Researcher: The target is a HotDog domain-containing protein from Coniochaeta sp. 2T2.1, and the binder is an 80-residue minibinder.

Target sequence: MRTWLAGIIPHITFVSSTPQSKDQNATVTFRFAVQPEHSNGFGNLHGGCNSTLFDFCTSAVLGMVNEPGFFFWFGVSRQLNVTYLKPVPVGESVLIESELVHIGKRMAHIKGRMRSERNGVLLCTCEHDKVNTDTNML

Starting binder: MPSLKEKFALLIAYFLLGESSPDDPSDPDDRLKFVEIIDDDDDKLRFKVKLGDGSSVYFEIEKVDEDKTTIYKFRVIDEE

The two are predicted to dock like this:
Amino acid sequence: MRTWLAGIIPHITFVSSTPQSKDQNATVTFRFAVQPEHSNGFGNLHGGCNSTLFDFCTSAVLGMVNEPGFFFWFGVSRQLNVTYLKPVPVGESVLIESELVHIGKRMAHIKGRMRSERNGVLLCTCEHDKVNTDTNML
Amino acid sequence: MPSLKEKFALLIAYFLLGESSPDDPSDPDDRLKFVEIIDDDDDKLRFKVKLGDGSSVYFEIEKVDEDKTTIYKFRVIDEE
């Protein structure tokens, strides 16, 4: 593996999205197949890998709304908070659901949820605050 | 407006290059110099990301239609 992320990205699949509108927040959903190389010493998804997955998958929701001059490079993280509710075993397939809760000229607040694809059980949650890198012109 | 495939390529490049690069151009928009489209058709986008150490990582984004939905698969591929 040539970089940290090159070992994670090939196991992520984009599944679906919903657009931003006046009546709904933009969302994106990814699937991730947990591999042995992503595990901790107990056969479950390592917390650091879990946080990396949320970083990638929640940043992706900005793709539903970004354009040149506005979160075009997906901003920079100010805060990434992950809550680990249940273990995620190797061999599990998870859905990672990202929702753009709020976006303004400077700041975006994004919520993420990781669920078992098999039974829908909520495994982890995430809150991710990003800063628009194009804000120097405001 | 970039296509969804192109937006995923930008996202992958952003993550591999990080919020600052060792070759760190003073303008963040110069990051496009580190991304090269190799092949782009209706179903596949192949691209590479040039890293700060001079190495490159090669990717493929494949669009796959499944009944009622369209999914996108990501691969790390070998240098051709």

Where does it sit?

Modeller: Its first helix lies against a largely hydrophobic patch that includes target I9, F56 and W73, and its fourth strand runs beside target F14. All structures and outcomes here are computed predictions, not measurements. Each mutant is compared with the reference, the best binder so far.

Researcher: Binder F8 rests on target F14 and F30, while D29 has no stable contact. What does F8M+D29E do?

Modeller: It ranks about level. M8 keeps target F30 but leaves F14, and E29 finds no partner. An aromatic ring seems dispensable at position 8.

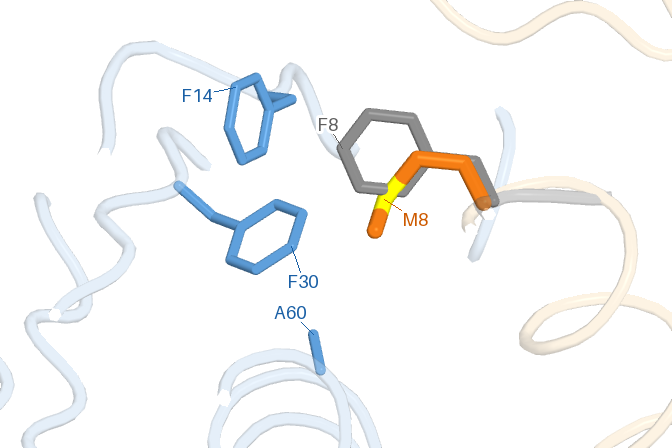
F8M beside target F14, F30 and A60, with the old side chain gray, the new one orange and target residues blue. In every panel, a dashed line is a polar contact in that particular model; the text follows the consensus of the predictions, so the two can differ.

Researcher: And D29E+F59Y, where binder F59 meets target I9?

Modeller: That ranks lower. Y59 still meets I9, but binder E19 loses its hydrogen bond to the target S77 backbone. Since D29E also appears in the level mutant, the added hydroxyl is the likelier cause.

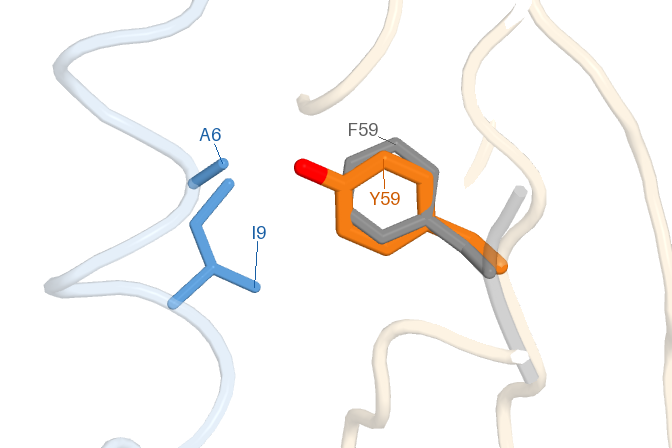
F59Y near target A6 and I9.

Researcher: Binder V57 grazes target T3 and A6, and F74 contacts target I9, I12 and F30. How about V57Y+F74I?

Modeller: The pair ranks lower. Y57 packs against target M1, T3 and A6, but I74 retains only I9. Isoleucine probably cannot fill the ring's space.

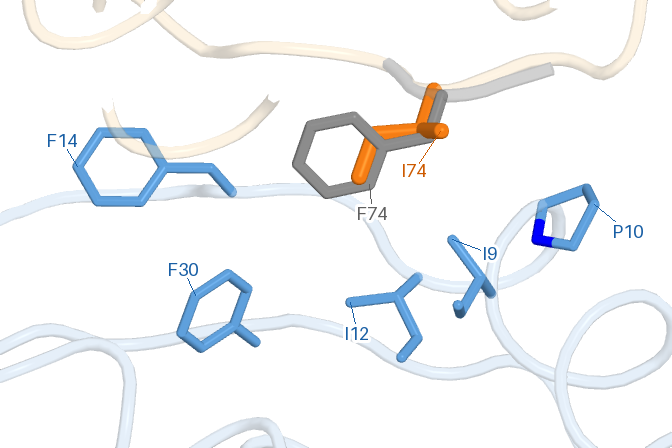
F74I with target I9, P10, I12, F14 and F30.

Researcher: What of L16Q+F74Y? Binder L16 only brushes target T3 and L5.

Modeller: It comes out lower. Q16 hydrogen-bonds to T3, and Y74 keeps the phenylalanine's partners. The contacts show no obvious fault, though burying a hydroxyl among hydrophobic side chains may be costly.

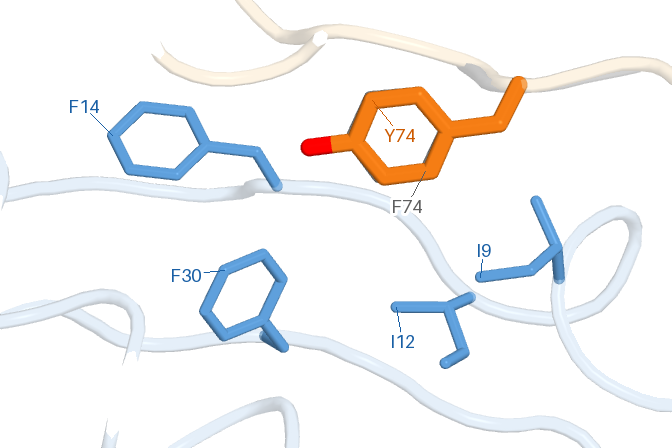
F74Y among target I9, I12, F14 and F30.

Researcher: Consider K7R+Y14P+F15L+E19K. Binder K7 hydrogen-bonds to target G63 and N66, Y14 to G75, and E19 to S77. F15 lies against target L5, D55, F56 and S59.

Modeller: This ranks far lower, with no reliable bound arrangement to inspect. Proline lacks the backbone NH a helix needs, so P14 is a suspect, but no substitution is isolated.

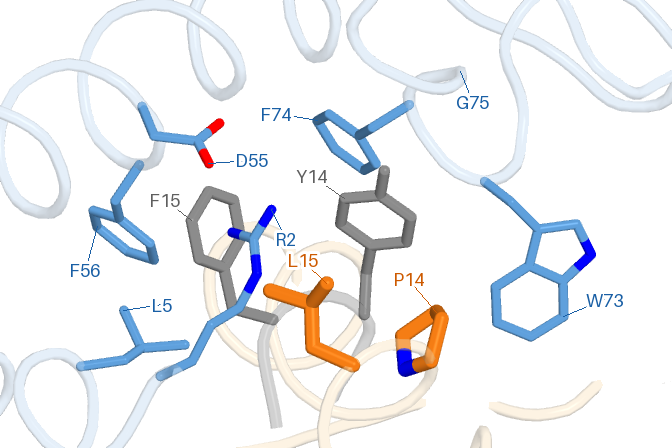
F15L and Y14P with target L5, D55, F56, W73 and G75.

Researcher: In K7L+L11I+L51N+D78E, binder K7 changes again. L11 sits on target F56, S59, A60 and F74, while L51 and D78 skim target T3 and R2, respectively. The result?

Modeller: A lower rank. I11 keeps its partners, N51 reaches target M1, and E78 has no stable contact. L7 packs against target G63 and F74 but cannot make lysine's hydrogen bonds, a plausible cost.

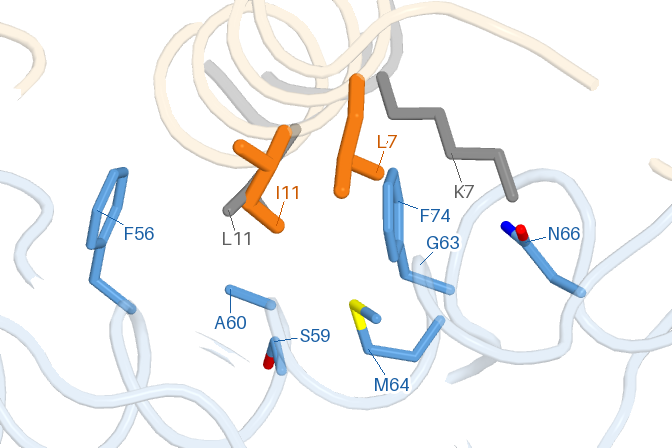
L11I and K7L near target F56, S59, A60, G63, N66 and F74.

Researcher: How does F8L+I71V fare? Binder F8 touches target F14 and F30, and I71 touches target T13.

Modeller: It ranks higher and becomes the reference. L8 keeps F14, and V71 touches both target T13 and V15. Elsewhere, binder F74 reaches target F56, and binder E66 forms a salt bridge with target R31. The smaller side chains may let the surfaces settle together.

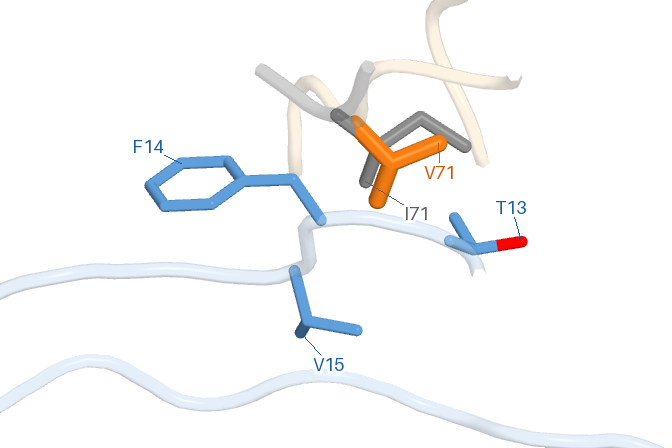
I71V beside target T13, F14 and V15.

Researcher: Binder I12 contacts target I9 and F56. E19 now hydrogen-bonds to target S77, close to the similarly charged D55. What about I12P+E19M?

Modeller: The mutant falls far below the reference. P12 hardly reaches its partners, M19 only skims target G75 and V76, and binder F74 loses target I12 and F30. Proline probably distorts the helix, though the lost hydrogen bond may contribute.

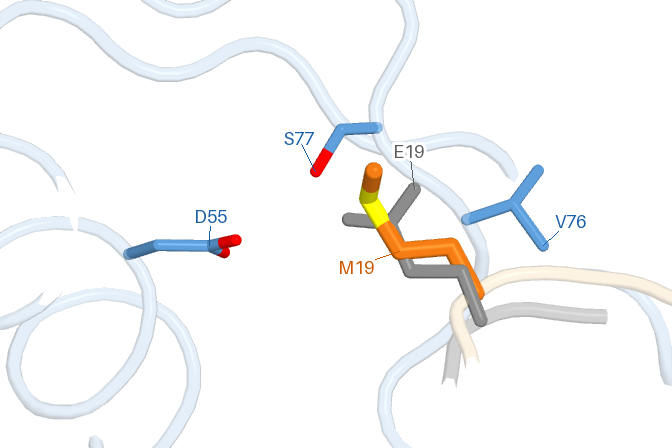
E19M near target D55, V76 and S77.

Researcher: And Y14L+Y72E? Binder Y14 lies on target W73 and F74 and now hydrogen-bonds to K130. Y72 packs against target F14 and pairs with its backbone.

Modeller: It ranks lower. E72 preserves both interactions, while L14 keeps only W73. Losing a polar tip at 14 could matter, as could placing a charge against target F14.

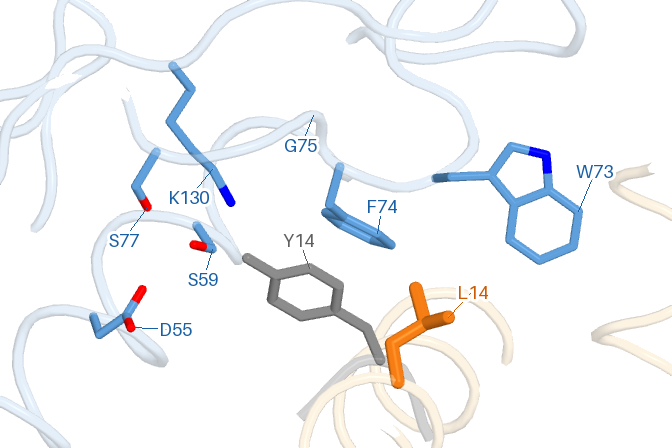
Y14L with target W73, F74, G75 and K130.

Researcher: Y14K+E19D alters that same tyrosine, plus the binder glutamate near target D55 and S77. Where does it land?

Modeller: Higher, making it the new reference. K14 rests on target W73 and hydrogen-bonds to the G75 backbone, despite the nearby positive charge of target K130. D19 contacts target V76 and is no longer close to D55. Lysine's hydrocarbon stem and polar tip may suit this spot, and the shorter acid may ease repulsion.

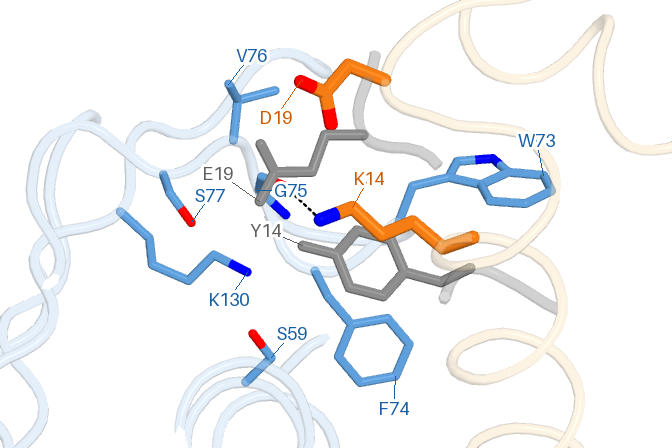
Y14K and E19D near target W73, G75, V76, S77 and K130.

Researcher: Binder P2 is in marginal contact with target F72, as are L16 and V57 with target T3. V76 sits on target A6 and P10. What does P2L+L16I+V57M+V76I give?

Modeller: A higher rank, so all four carry forward. L2 packs against F72, I16 and M57 against T3, and I76 keeps A6 and P10. Binder L51 also reaches target M1. Fuller hydrophobic packing around the rim is the likely shared benefit.

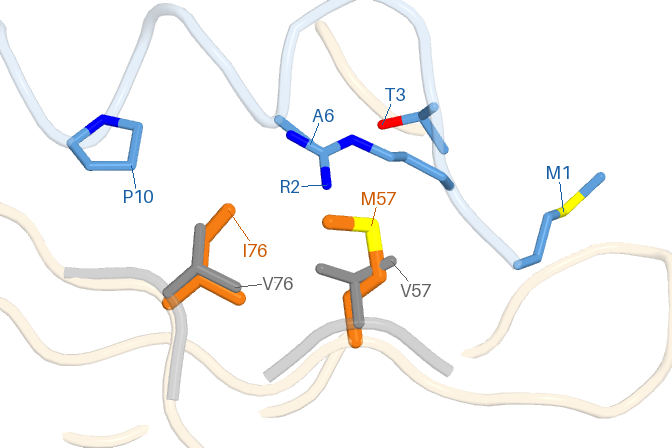
V76I and V57M with target M1, R2, T3, A6 and P10.

Researcher: How about P28S+L32N+K73T+I76F? Binder L32 leans on target W73, and I76 on A6 and P10. P28 grazes target W73 and T133, and K73 grazes T13.

Modeller: That ranks lower. S28 gains a backbone hydrogen bond to W73, N32 nearly loses that residue, and T73 and F76 keep similar contacts. Binder F74 loses target F56, but no single cause stands out.

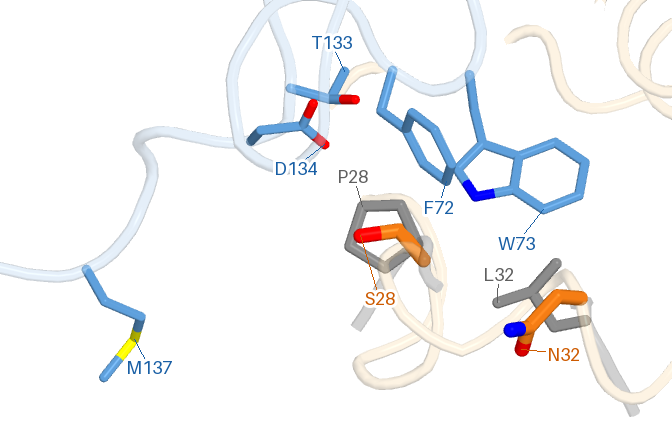
P28S and L32N near target F72, W73, T133, D134 and M137.

Researcher: Take L2E+D19E+T70N+F74H. Binder L2 touches target F72, D19 touches V76, and T70 brushes V15. Binder F74 nestles among target I9, I12, F30 and F56. What happens?

Modeller: It ranks far lower. H74 hydrogen-bonds to the target I12 backbone but abandons I9, F30 and F56. E2 and N70 make only slight contact, and E19 sits near target D55 again. Lost hydrophobic packing and renewed repulsion probably combine.

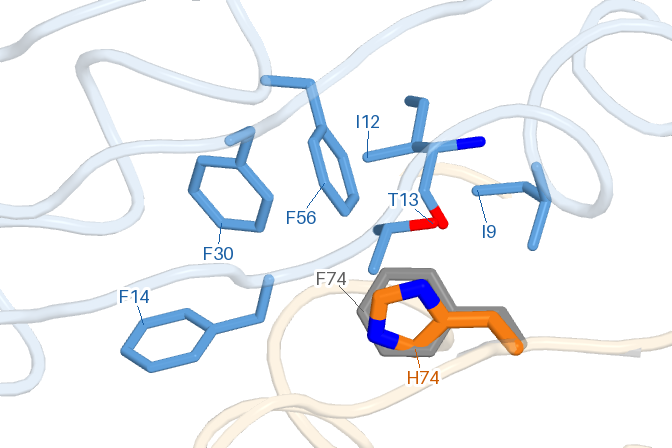
F74H with target I9, I12, T13, F14, F30 and F56.

Researcher: Binder D29 now hydrogen-bonds to target W73, near the negative D134, and L32 also touches W73. What about D29E+L32E?

Modeller: The rank is essentially unchanged. Neither glutamate holds a stable contact, suggesting these second-helix interactions are dispensable.

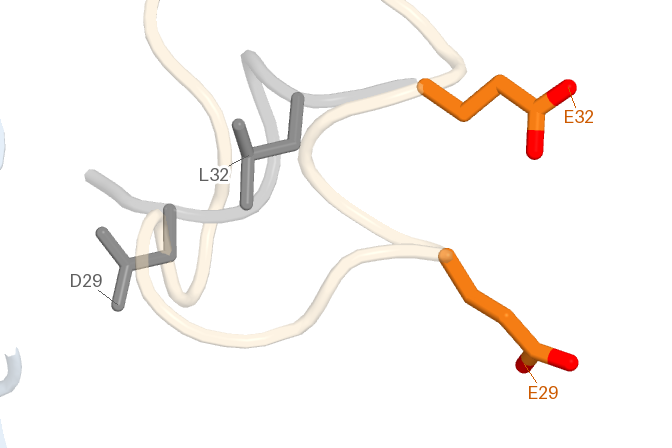
D29E and L32E with the old binder overlaid on the new pose, and no target residue near enough to draw.

Researcher: And L8Q+D19T? Binder L8 now contacts target F14 and F30, while D19 meets target V76.

Modeller: It drops below the reference. Q8 keeps only F14, and T19 has no lasting partner. An amide probably suits this aromatic patch less than leucine, methionine or phenylalanine, though T19 may share the cost.

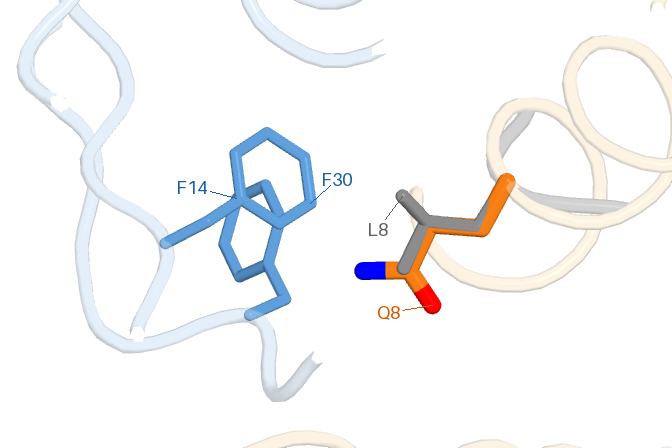
L8Q beside target F14 and F30.

Researcher: Binder R31 lies along target W73, and D53 touches target M1. How does R31Y+D53S compare?

Modeller: It ranks lower. Y31 stays on W73, S53 loses M1, and binder D19 leaves target V76. These modest shifts offer no clear explanation.

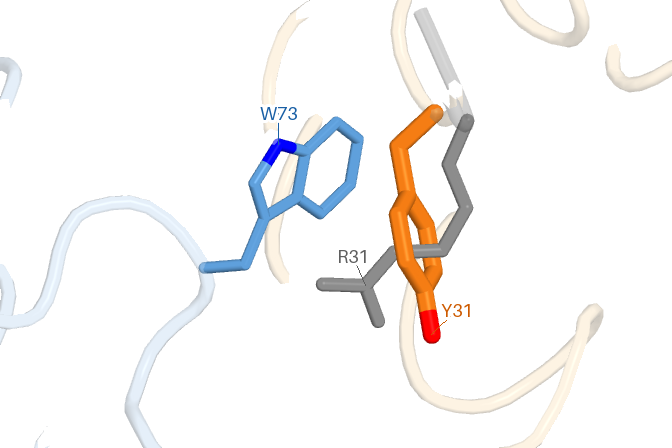
R31Y beside target W73.

Researcher: What of L51E+F74Y, with binder L51 on target M1 and binder F74 in its hydrophobic pocket?

Modeller: Its rank is far lower. E51 leaves M1 and only grazes target R2, while Y74 keeps target I9, I12 and F30 but loses F56. Both likely bring polarity where hydrophobic packing is preferred.

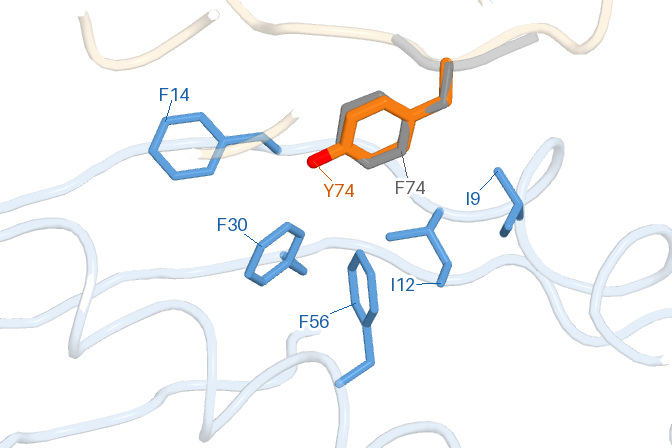
F74Y with target I9, I12, F14, F30 and F56.

Researcher: And I12V+T69K? Binder I12 contacts target I9 and F56, and T69 has no stable partner.

Modeller: It ranks about the same, so the reference stays. V12 keeps F56 but loses I9, and K69 brushes target V15. Unlike proline, a slightly smaller branched side chain seems tolerated.

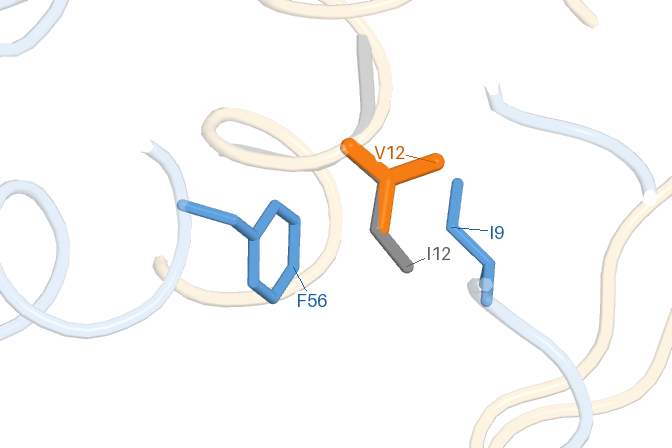
I12V near target I9 and F56.

Researcher: Which design is best overall?

Modeller: The one carrying P2L+F8L+Y14K+L16I+E19D+V57M+I71V+V76I. It ranks far higher than the start, and its interface is confidently predicted.

Final binder: MLSLKEKLALLIAKFILGDSSPDDPSDPDDRLKFVEIIDDDDDKLRFKVKLGDGSSMYFEIEKVDEDKTTVYKFRIIDEE

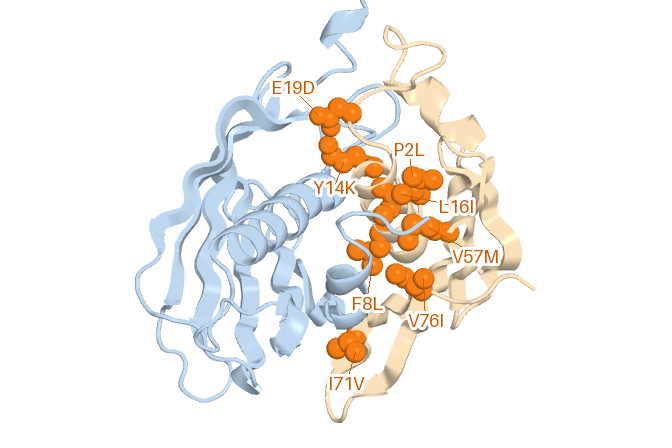
The final complex, with the target pale blue, the binder pale orange and side chains changed from the start as orange spheres.

Researcher: What does this target want from a binder?

Modeller: The predictions favor a hydrophobic helix face, with binder L8, L10, L11, I12 and F15 covering target F14, F30, F56 and W73. Beside it, binder Y72 pairs with the target F14 backbone, and binder F74 fills the pocket at target I9, I12, F30 and F56. Every mutant replacing that phenylalanine ranks lower, although each carries other substitutions.

Around this core, they favor lysines at binder 7 and 14 that hydrogen-bond to the target backbone, a short aspartate at 19, valine at 71, and aliphatic side chains at 2, 16, 51, 57 and 76. Binder 29 and 32 look flexible in choice. The predictions argue against proline within the first helix, polar replacements at 8, 51 and 74, and giving up hydrophobic packing to gain a hydrogen bond.